# Side-chain replacements in a minibinder against a bacterial cupin

A histidine on a strand of the target, a bacterial quercetin dioxygenase-like cupin family protein, marked a pocket lined with phenylalanines. Together with a second histidine, it hydrogen-bonded to the backbone of the last residue of a 72-residue minibinder. All structures and binding effects described here were predicted by computation, and none was measured.

Target sequence: MAEQSKVIRARGYRWEGVPHKAYKTEGSHFHGITRQTLLGEDGTQSALNHQTRYFEIAPGGYSSLERHEHTHTVVILRGEGELVLGRELHRIAAHDCIYIAPQTFHQFHATGDEPLGFLCIVDRERDRPHLPDEQELAELRALPGVGDRVRT

Starting binder: LSFSYRQLYDFHSPNYDRFMERLRARQRGQEPAEAFEAELDELAEQFVQEEGVDRADREAAKQLLDALPNPI

Predicted complex (target, then binder):
Amino acid sequence: MAEQSKVIRARGYRWEGVPHKAYKTEGSHFHGITRQTLLGEDGTQSALNHQTRYFEIAPGGYSSLERHEHTHTVVILRGEGELVLGRELHRIAAHDCIYIAPQTFHQFHATGDEPLGFLCIVDRERDRPHLPDEQELAELRALPGVGDRVRT
Amino acid sequence: LSFSYRQLYDFHSPNYDRFMERLRARQRGQEPAEAFEAELDELAEQFVQEEGVDRADREAAKQLLDALPNPI
């Protein structure tokens, strides 16, 4: 059966017909996250080798601190934040384009008064994320700036 | 909770590829959302049973498992 081209309409950072998933904060290494998978979820757009996902992080929230072999392409659509990227801490804001290379530790933080919202494009087939081990976390926590920001 | 995120992560890591294979196989016969929920239910049950987690925390484990195949 031929795959259909489509336009997924948006209103206020909500895409019609796209499930809106809230991540459970309690008991996790992240805080305040929602996801909308716009394209490429399993069983859809089978011609794609990637997924396009829209994430929001609520003010003061953050993603899990992880590394993995698959890459991220990220475009910030709204809000502002800080990104732990390897051994560096970067301020990020709307329209910034971010590449996260293989095995680079990363963690997004929403630092403004509005949600930090971004598109995230990843391989459809991808390896599992890796949390930092004790030594890796200690090294990150010892870095100026980065160490004050990392959360688990 | 009767488990940590690290404990859940360590449980899930060696099972990741099998989880993804089972999910995709089930999706060929079901709606993607329903197939995903069914695989999460089964994985959460396995976690509770294998790790000696309080059954009252099974739903919390299931909700956290949703995030692991969908990292940021």
């Amino acid at each position: 059966m031929a795959e259909q081209s489509k336009v997924i309409r948006a209103r206020g950072y909500r895409w019609e017909g796209v499930p809106h998933k809230a991540y459970k904060t309690e008991g996790s290494h992240f805080h305040g996250i929602t996801r909308q998978t716009l394209l490429g979820e399993d069983g859809t757009q089978s011609a794609l080798n990637h997924q396009t996902r829209y994430f929001e992080i609520a003010p003061g929230g953050y993603s899990s601190l992880e590394r993995h072999e698959h890459t991220h392409t990220v475009v910030i659509l709204r809000g502002e934040g800080e990104l732990v990227l390897g051994r560096e801490l970067h301020r990020i804001a709307a329209h910034d384009c971010i590449y996260i290379a293989p095995q680079t530790f990363h963690q997004f933080h929403a630092t403004g008064d509005e949600p930090l919202g971004f598109l995230c494009i990843v391989d459809r087939e991808r390896d599992r994320p890796h949390l930092p081990d004790e030594q890796e976390l200690a090294e990150l926590r010892a870095l100026p700036g980065v160490g004050d920001r990392v959360r688990t | 909770l009767s488990f940590s995120y690290r404990q859940l992560y360590d449980f899930h890591s060696p099972n990741y590829d099998r989880f993804m294979e089972r999910l995709r196989a089930r999706q060929r016969g079901q709606e993607p959302a329903e197939a995903f929920e069914a695989e999460l239910d089964e994985l959460a049950e396995q976690f509770v049973q294998e790790e000696g987690v309080d059954r009252a925390d099974r739903e919390a484990a299931k909700q956290l498992l949703d995030a692991l195949p969908n990292p940021i």

The binder's first helix lay mainly along target loop E125–P132, its third helix met the loop spanning target Y23–F30, and its tail entered the pocket. Each variant was compared with the template, the best design at that point.

## 1. E31D

As for E31D, the binder ended up with better predicted binding, and this variant became the template. Neither acid at this loop position touched the target steadily. Binder L64 gained packing against target G27, so the benefit of the shorter side chain may have been indirect.

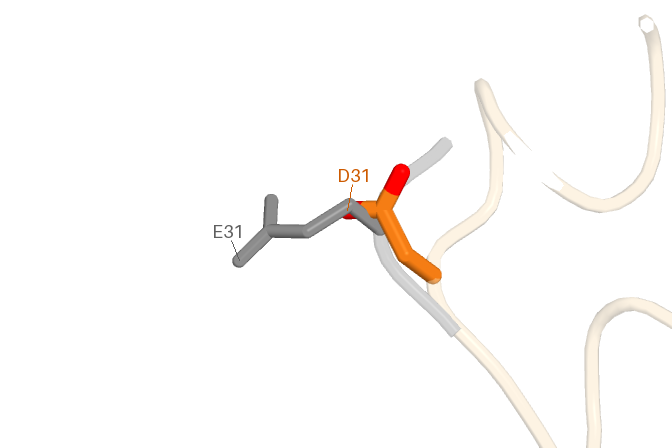
E31D, with the old side chain gray and the new one orange; target residues, blue in close-ups, are too distant to appear. Throughout, dashed lines are the polar contacts of just the one model drawn; only those that persist from model to model count as bonds in the text.

## 2. R24Y

After R24Y, the binder was predicted to bind far more loosely. In the template, this first-helix arginine formed a salt bridge with target D42, which neutral tyrosine cannot reproduce. The variant could not be placed reliably, so the role of charge remained an inference.

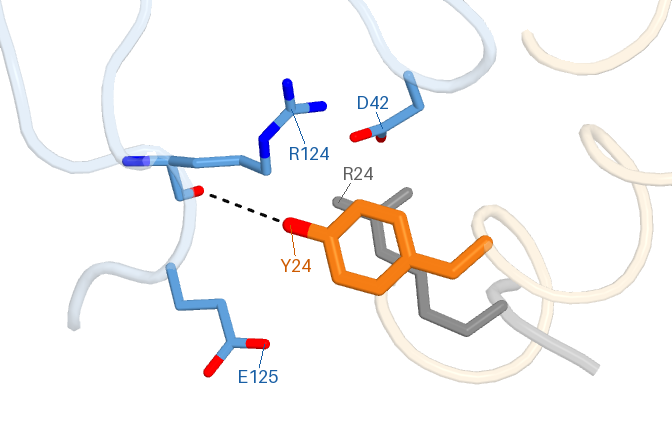
R24Y beside target D42, R124 and E125.

## 3. N70Q

The N70Q variant lost much of its computed affinity. The tail asparagine had packed against target R35 and hydrogen-bonded to target R126 and, through its backbone, Y23. No dependable binding mode emerged, perhaps because an extra methylene pushed the amide out of position.

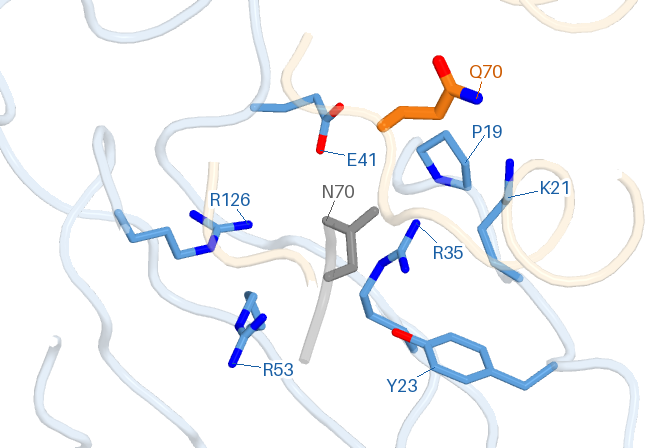
N70Q laid onto the template's pose, near target Y23, R35, R53 and R126.

## 4. D66L

Introduced into the third helix, D66L gave a predicted affinity that was severely compromised. The aspartate had formed a salt bridge with target K21, whereas the variant's placement was uncertain. Leucine probably left this basic patch without a countercharge.

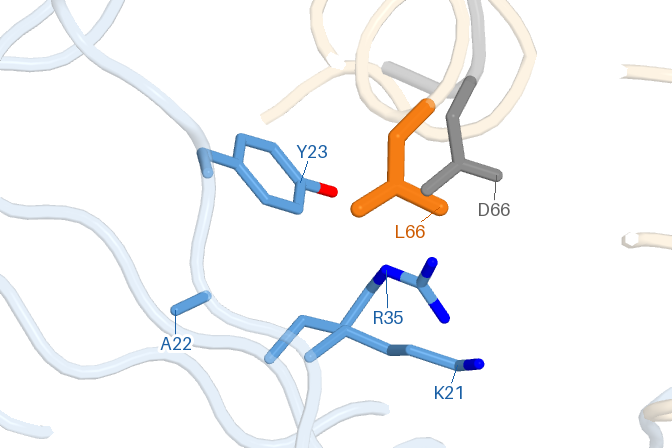
D66L beside target K21, A22, Y23 and R35.

## 5. R6F

Modeling suggested that, upon R6F, the binder lost much of its affinity. This first-helix arginine had rested against target L131 and hydrogen-bonded to the backbone of target P132. A phenyl ring cannot donate that bond, which may explain why no convincing complex formed.

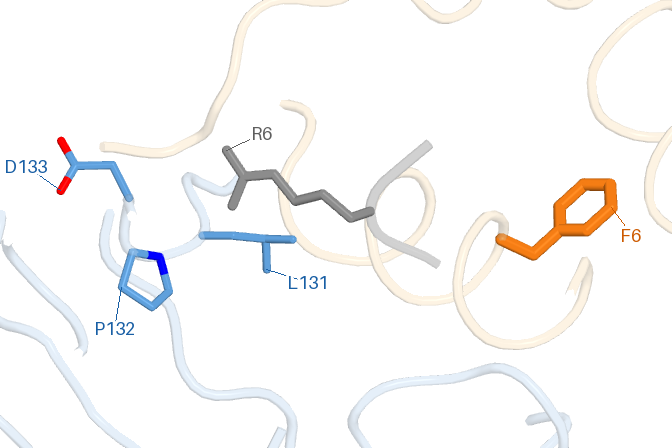
R6F laid onto the template's pose, near target L131, P132 and D133.

## 6. L64Q

As for L64Q, modeled binding ended up far worse. The third-helix leucine had nestled against target K24, G27 and S28. The variant's contacts were unresolved, but polar glutamine is costlier to remove from water and plausibly suited this packing role poorly.

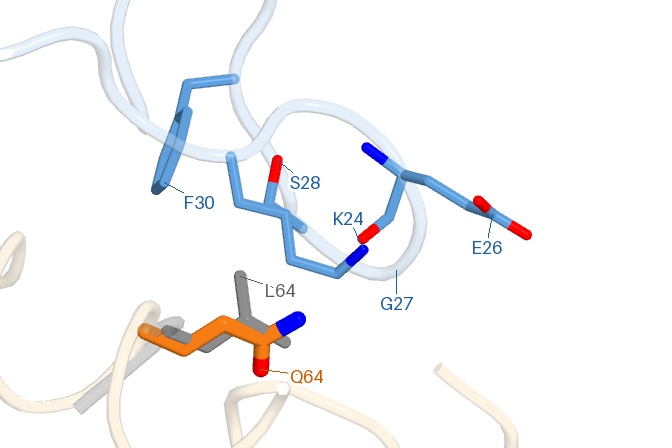
L64Q laid onto the template's pose, near target K24, G27, S28 and F30.

## 7. Q63Y

After Q63Y, the binder was expected to bind much more loosely. The third-helix glutamine had lain against target K24, and the variant found no well-defined position. A rigid ring may have been too bulky beside this loop.

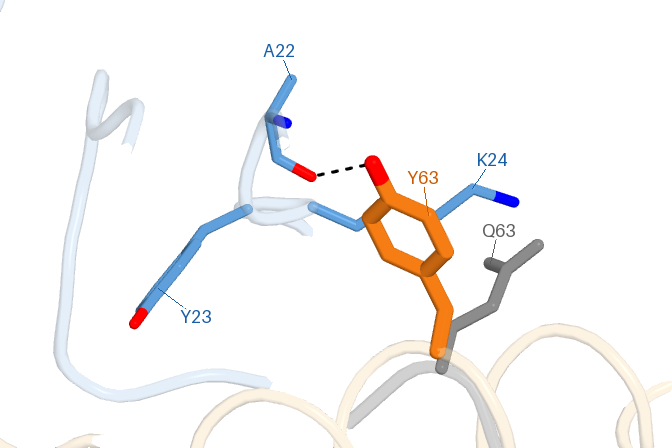
Q63Y beside target A22, Y23 and K24.

## 8. Q27E

The Q27E variant suffered a large loss of predicted affinity. The first-helix glutamine had touched and hydrogen-bonded to target D42. Glutamate kept the shape but would face a like charge, a likely reason that the complex could no longer be modeled reliably.

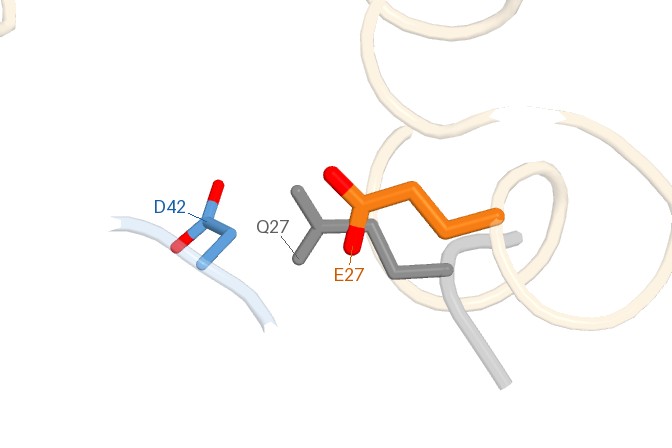
Q27E beside target D42.

## 9. N70Y

Introduced into the tail, N70Y sharply compromised the computed affinity. The asparagine's contacts with target Y23, R35 and R126 gave way to an uncertain arrangement. Together with N70Q, this suggested little room for a larger side chain, whether amide or aromatic.

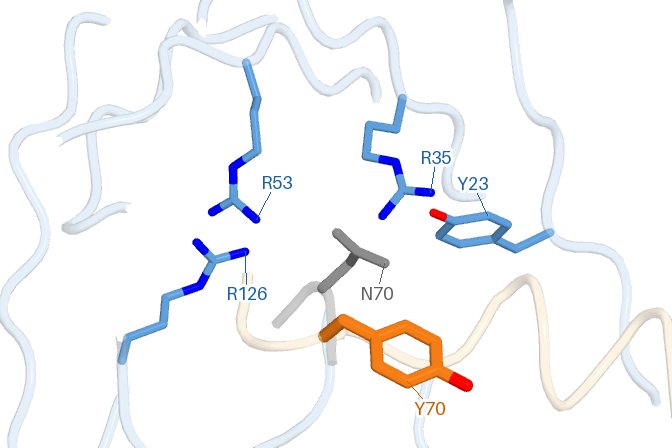
N70Y among target Y23, R35, R53 and R126.

## 10. Y16W

Modeling suggested that, upon Y16W, affinity fell steeply. The first-helix tyrosine had packed against target D127 and R128 and hydrogen-bonded to the backbone of target R126. The variant gave no trustworthy geometry, possibly because tryptophan is larger and lacks the hydroxyl.

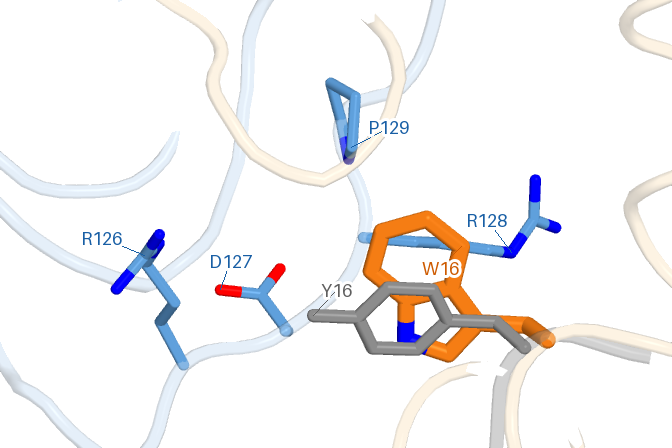
Y16W beside target R126, D127, R128 and P129.

## 11. P69F

As for P69F, predicted binding ended up far better, and the replacement joined E31D in the template. Both residues, at the end of the third helix, made only a backbone hydrogen bond to target R126.

Elsewhere, binder P32 gained packing with target G43, binder L64 reached target F30, and binder Q63 hydrogen-bonded to the backbone of target K24. Binder Y9 lost its contacts with target P129, and binder Q27 its hydrogen bond to target D42. The ring may therefore have acted within the binder, adjusting how the helices were seated.

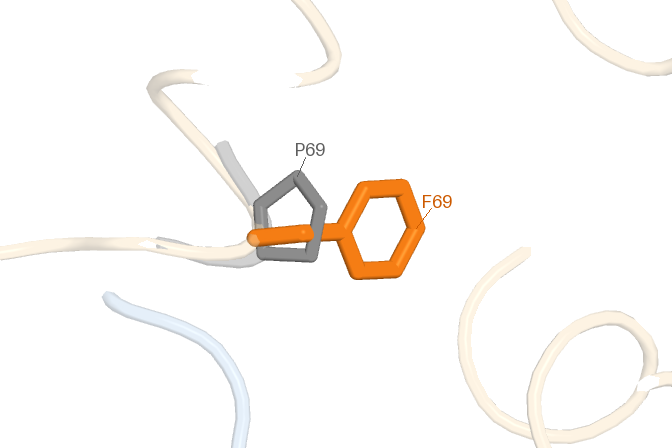
P69F, with no target residue near enough to draw.

## 12. P14A

After P14A, the binder was predicted to bind more loosely. Neither residue at this first-helix position held a target contact, but proline may have shaped the helix. Binder Y16 lost packing with target D127 and binder N70 its bond to target R126, although binder Q27 and I72 gained hydrogen bonds to target D42 and E66, respectively.

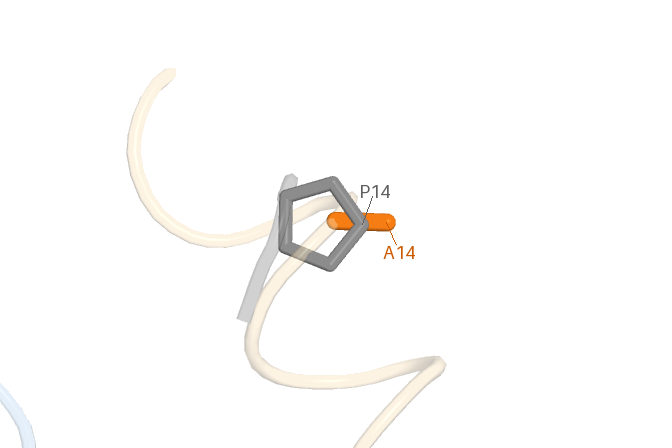
P14A, with no target residue in view.

## 13. D10E

The D10E variant roughly kept its computed affinity and was not carried forward. Neither acid at this first-helix position engaged the target consistently. Binder L1 gained packing with target T25, while binder Y9 lost a hydrogen bond to target R128.

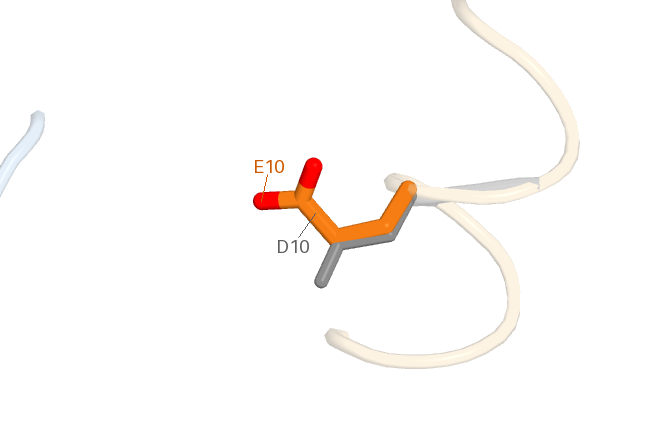
D10E, with the target too distant to be drawn.

## 14. R22K

Introduced into the first helix, R22K gave a lower predicted affinity. The charge was conserved and neither residue made lasting contact with the target, so the contacts did not explain the loss.

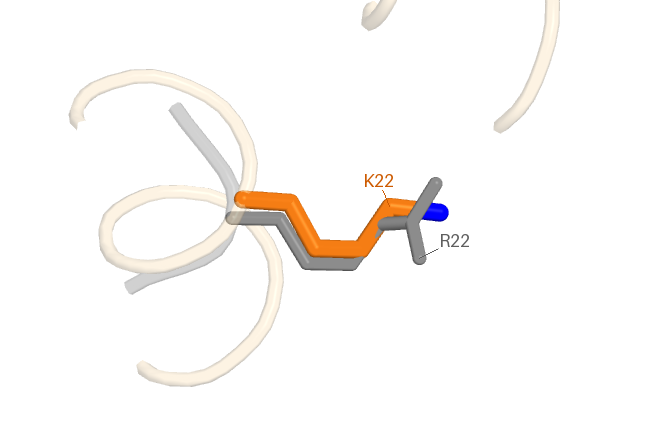
R22K, with no target residue nearby to show.

## 15. H12D

Modeling suggested that, upon H12D, the binder lost a great deal of affinity. The first-helix histidine had only grazed target R128 and P129. Aspartate made no stable contact, and neighboring binder S13 lost its packing with target R128. Aspartate's charge or poor helix propensity may have disturbed this segment.

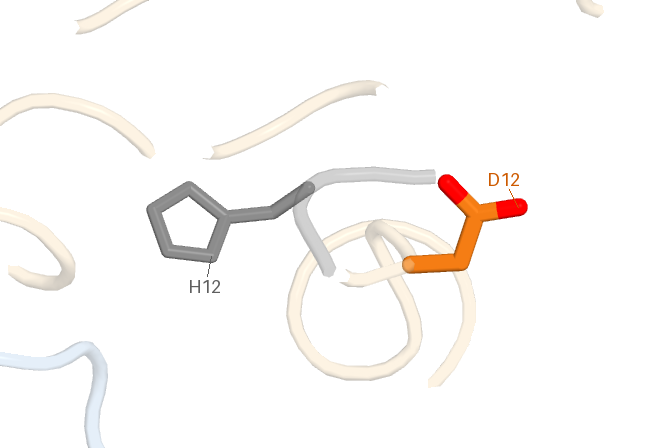
H12D, with the template laid onto the variant's pose and no target residue in range.

## 16. P71A

As for P71A, the binder ended up binding far worse in the model. Alanine kept this tail position's backbone hydrogen bond to target R53 and its packing with target P129. However, binder N70 lost its bond to target R126 and binder I72 its contact with target I33, while binder Q27 regained its bond to target D42. Proline's rigidity probably helped organize the tail.

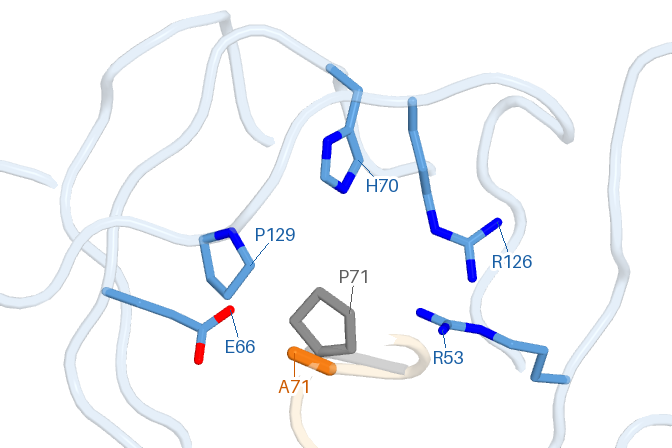
P71A among target R53, E66, H70, R126 and P129.

## 17. F69T

After F69T, the binder was expected to bind far more loosely. The backbone bond from the end of the third helix to target R126 survived, but binder P32 parted from target G43. Since threonine and proline both fared much worse than phenylalanine, the earlier gain probably reflected the large nonpolar ring more than the removal of proline.

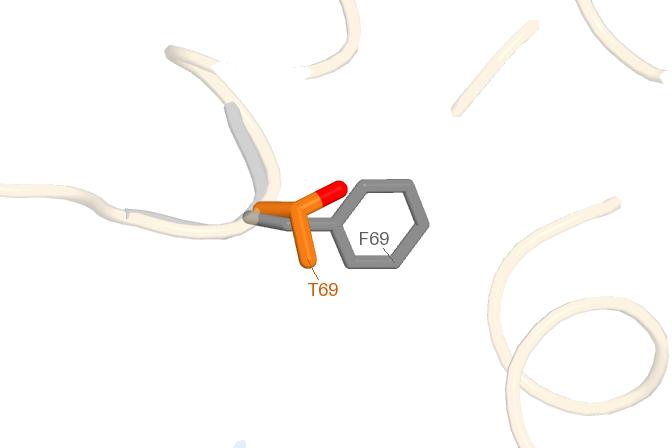
F69T, with no target residue close enough to appear.

## 18. A33S

The A33S variant lost predicted affinity. The second-helix alanine had brushed target E41, whereas serine held no contact. Binder Q63, D66 and N70 lost polar links to target K24, K21 and R126, respectively, while binder L64 gained packing with target S28 and binder I72 a backbone bond to target E66. How serine caused these scattered changes was unclear.

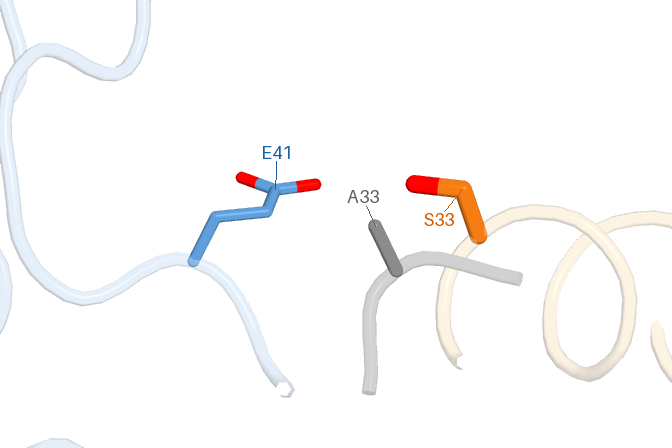
A33S beside target E41.

## 19. I72V

Introduced at the binder's C-terminus, I72V gave a computed affinity that was essentially conserved, and the template stayed unchanged. Valine retained packing with target F55, S63, F108 and F118 and backbone bonds to target H72 and H106. It no longer reached target I33, and binder D66 lost its salt bridge to target K21, at no evident cost.

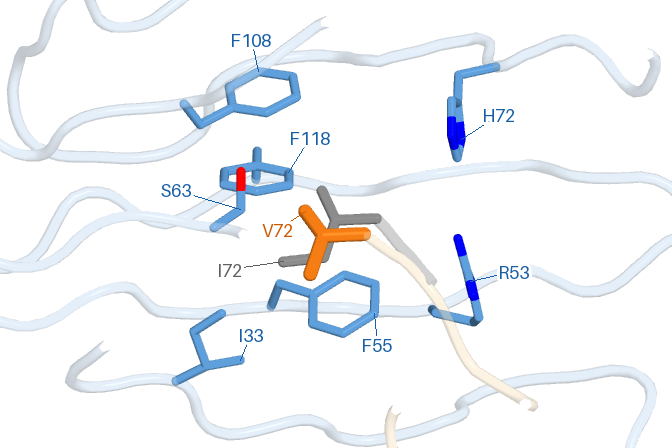
I72V among target I33, F55, S63, H72, F108 and F118.

## The resulting design and the target's preferences

The best design was E31D+P69F, which had a confidently modeled interface and was predicted to bind far better than the starting binder.

Final binder: LSFSYRQLYDFHSPNYDRFMERLRARQRGQDPAEAFEAELDELAEQFVQEEGVDRADREAAKQLLDALFNPI

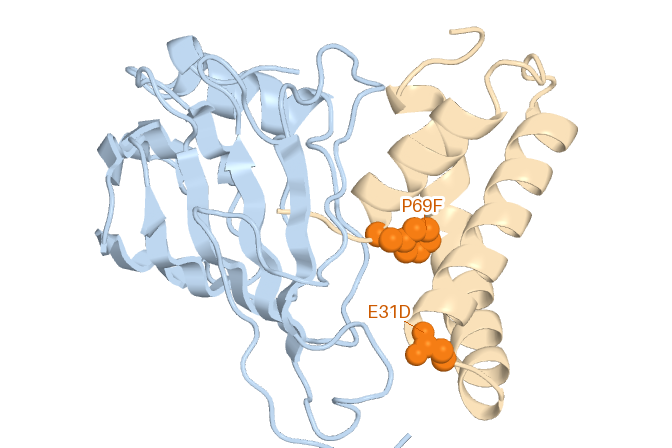
The final complex, with the target pale blue, the binder pale orange and the side chains changed by E31D+P69F as orange spheres.

The predictions favored a binder tail with a compact amide at N70, a rigid P71 and a branched aliphatic residue, isoleucine or valine, at position 72 in the aromatic pocket. On the third helix, they favored nonpolar L64 against the target loop, glutamine over tyrosine at 63, and acidic D66 facing target K21 and R35. On the first helix, they favored Y16 along target R126–R128, positive R24 near target D42 and E125, and neutral Q27. Binder Y5, Y9, S13 and A67 also lined the interface but were never varied.

The predictions disfavored added bulk at binder positions 16, 63 and 70, loss of charge at 6, 24 and 66, and new acids at 12 and 27. They also depended on binder side chains with little or no target contact, preferring to keep P14, R22 and A33 and to place aspartate at 31 and, above all, phenylalanine at 69.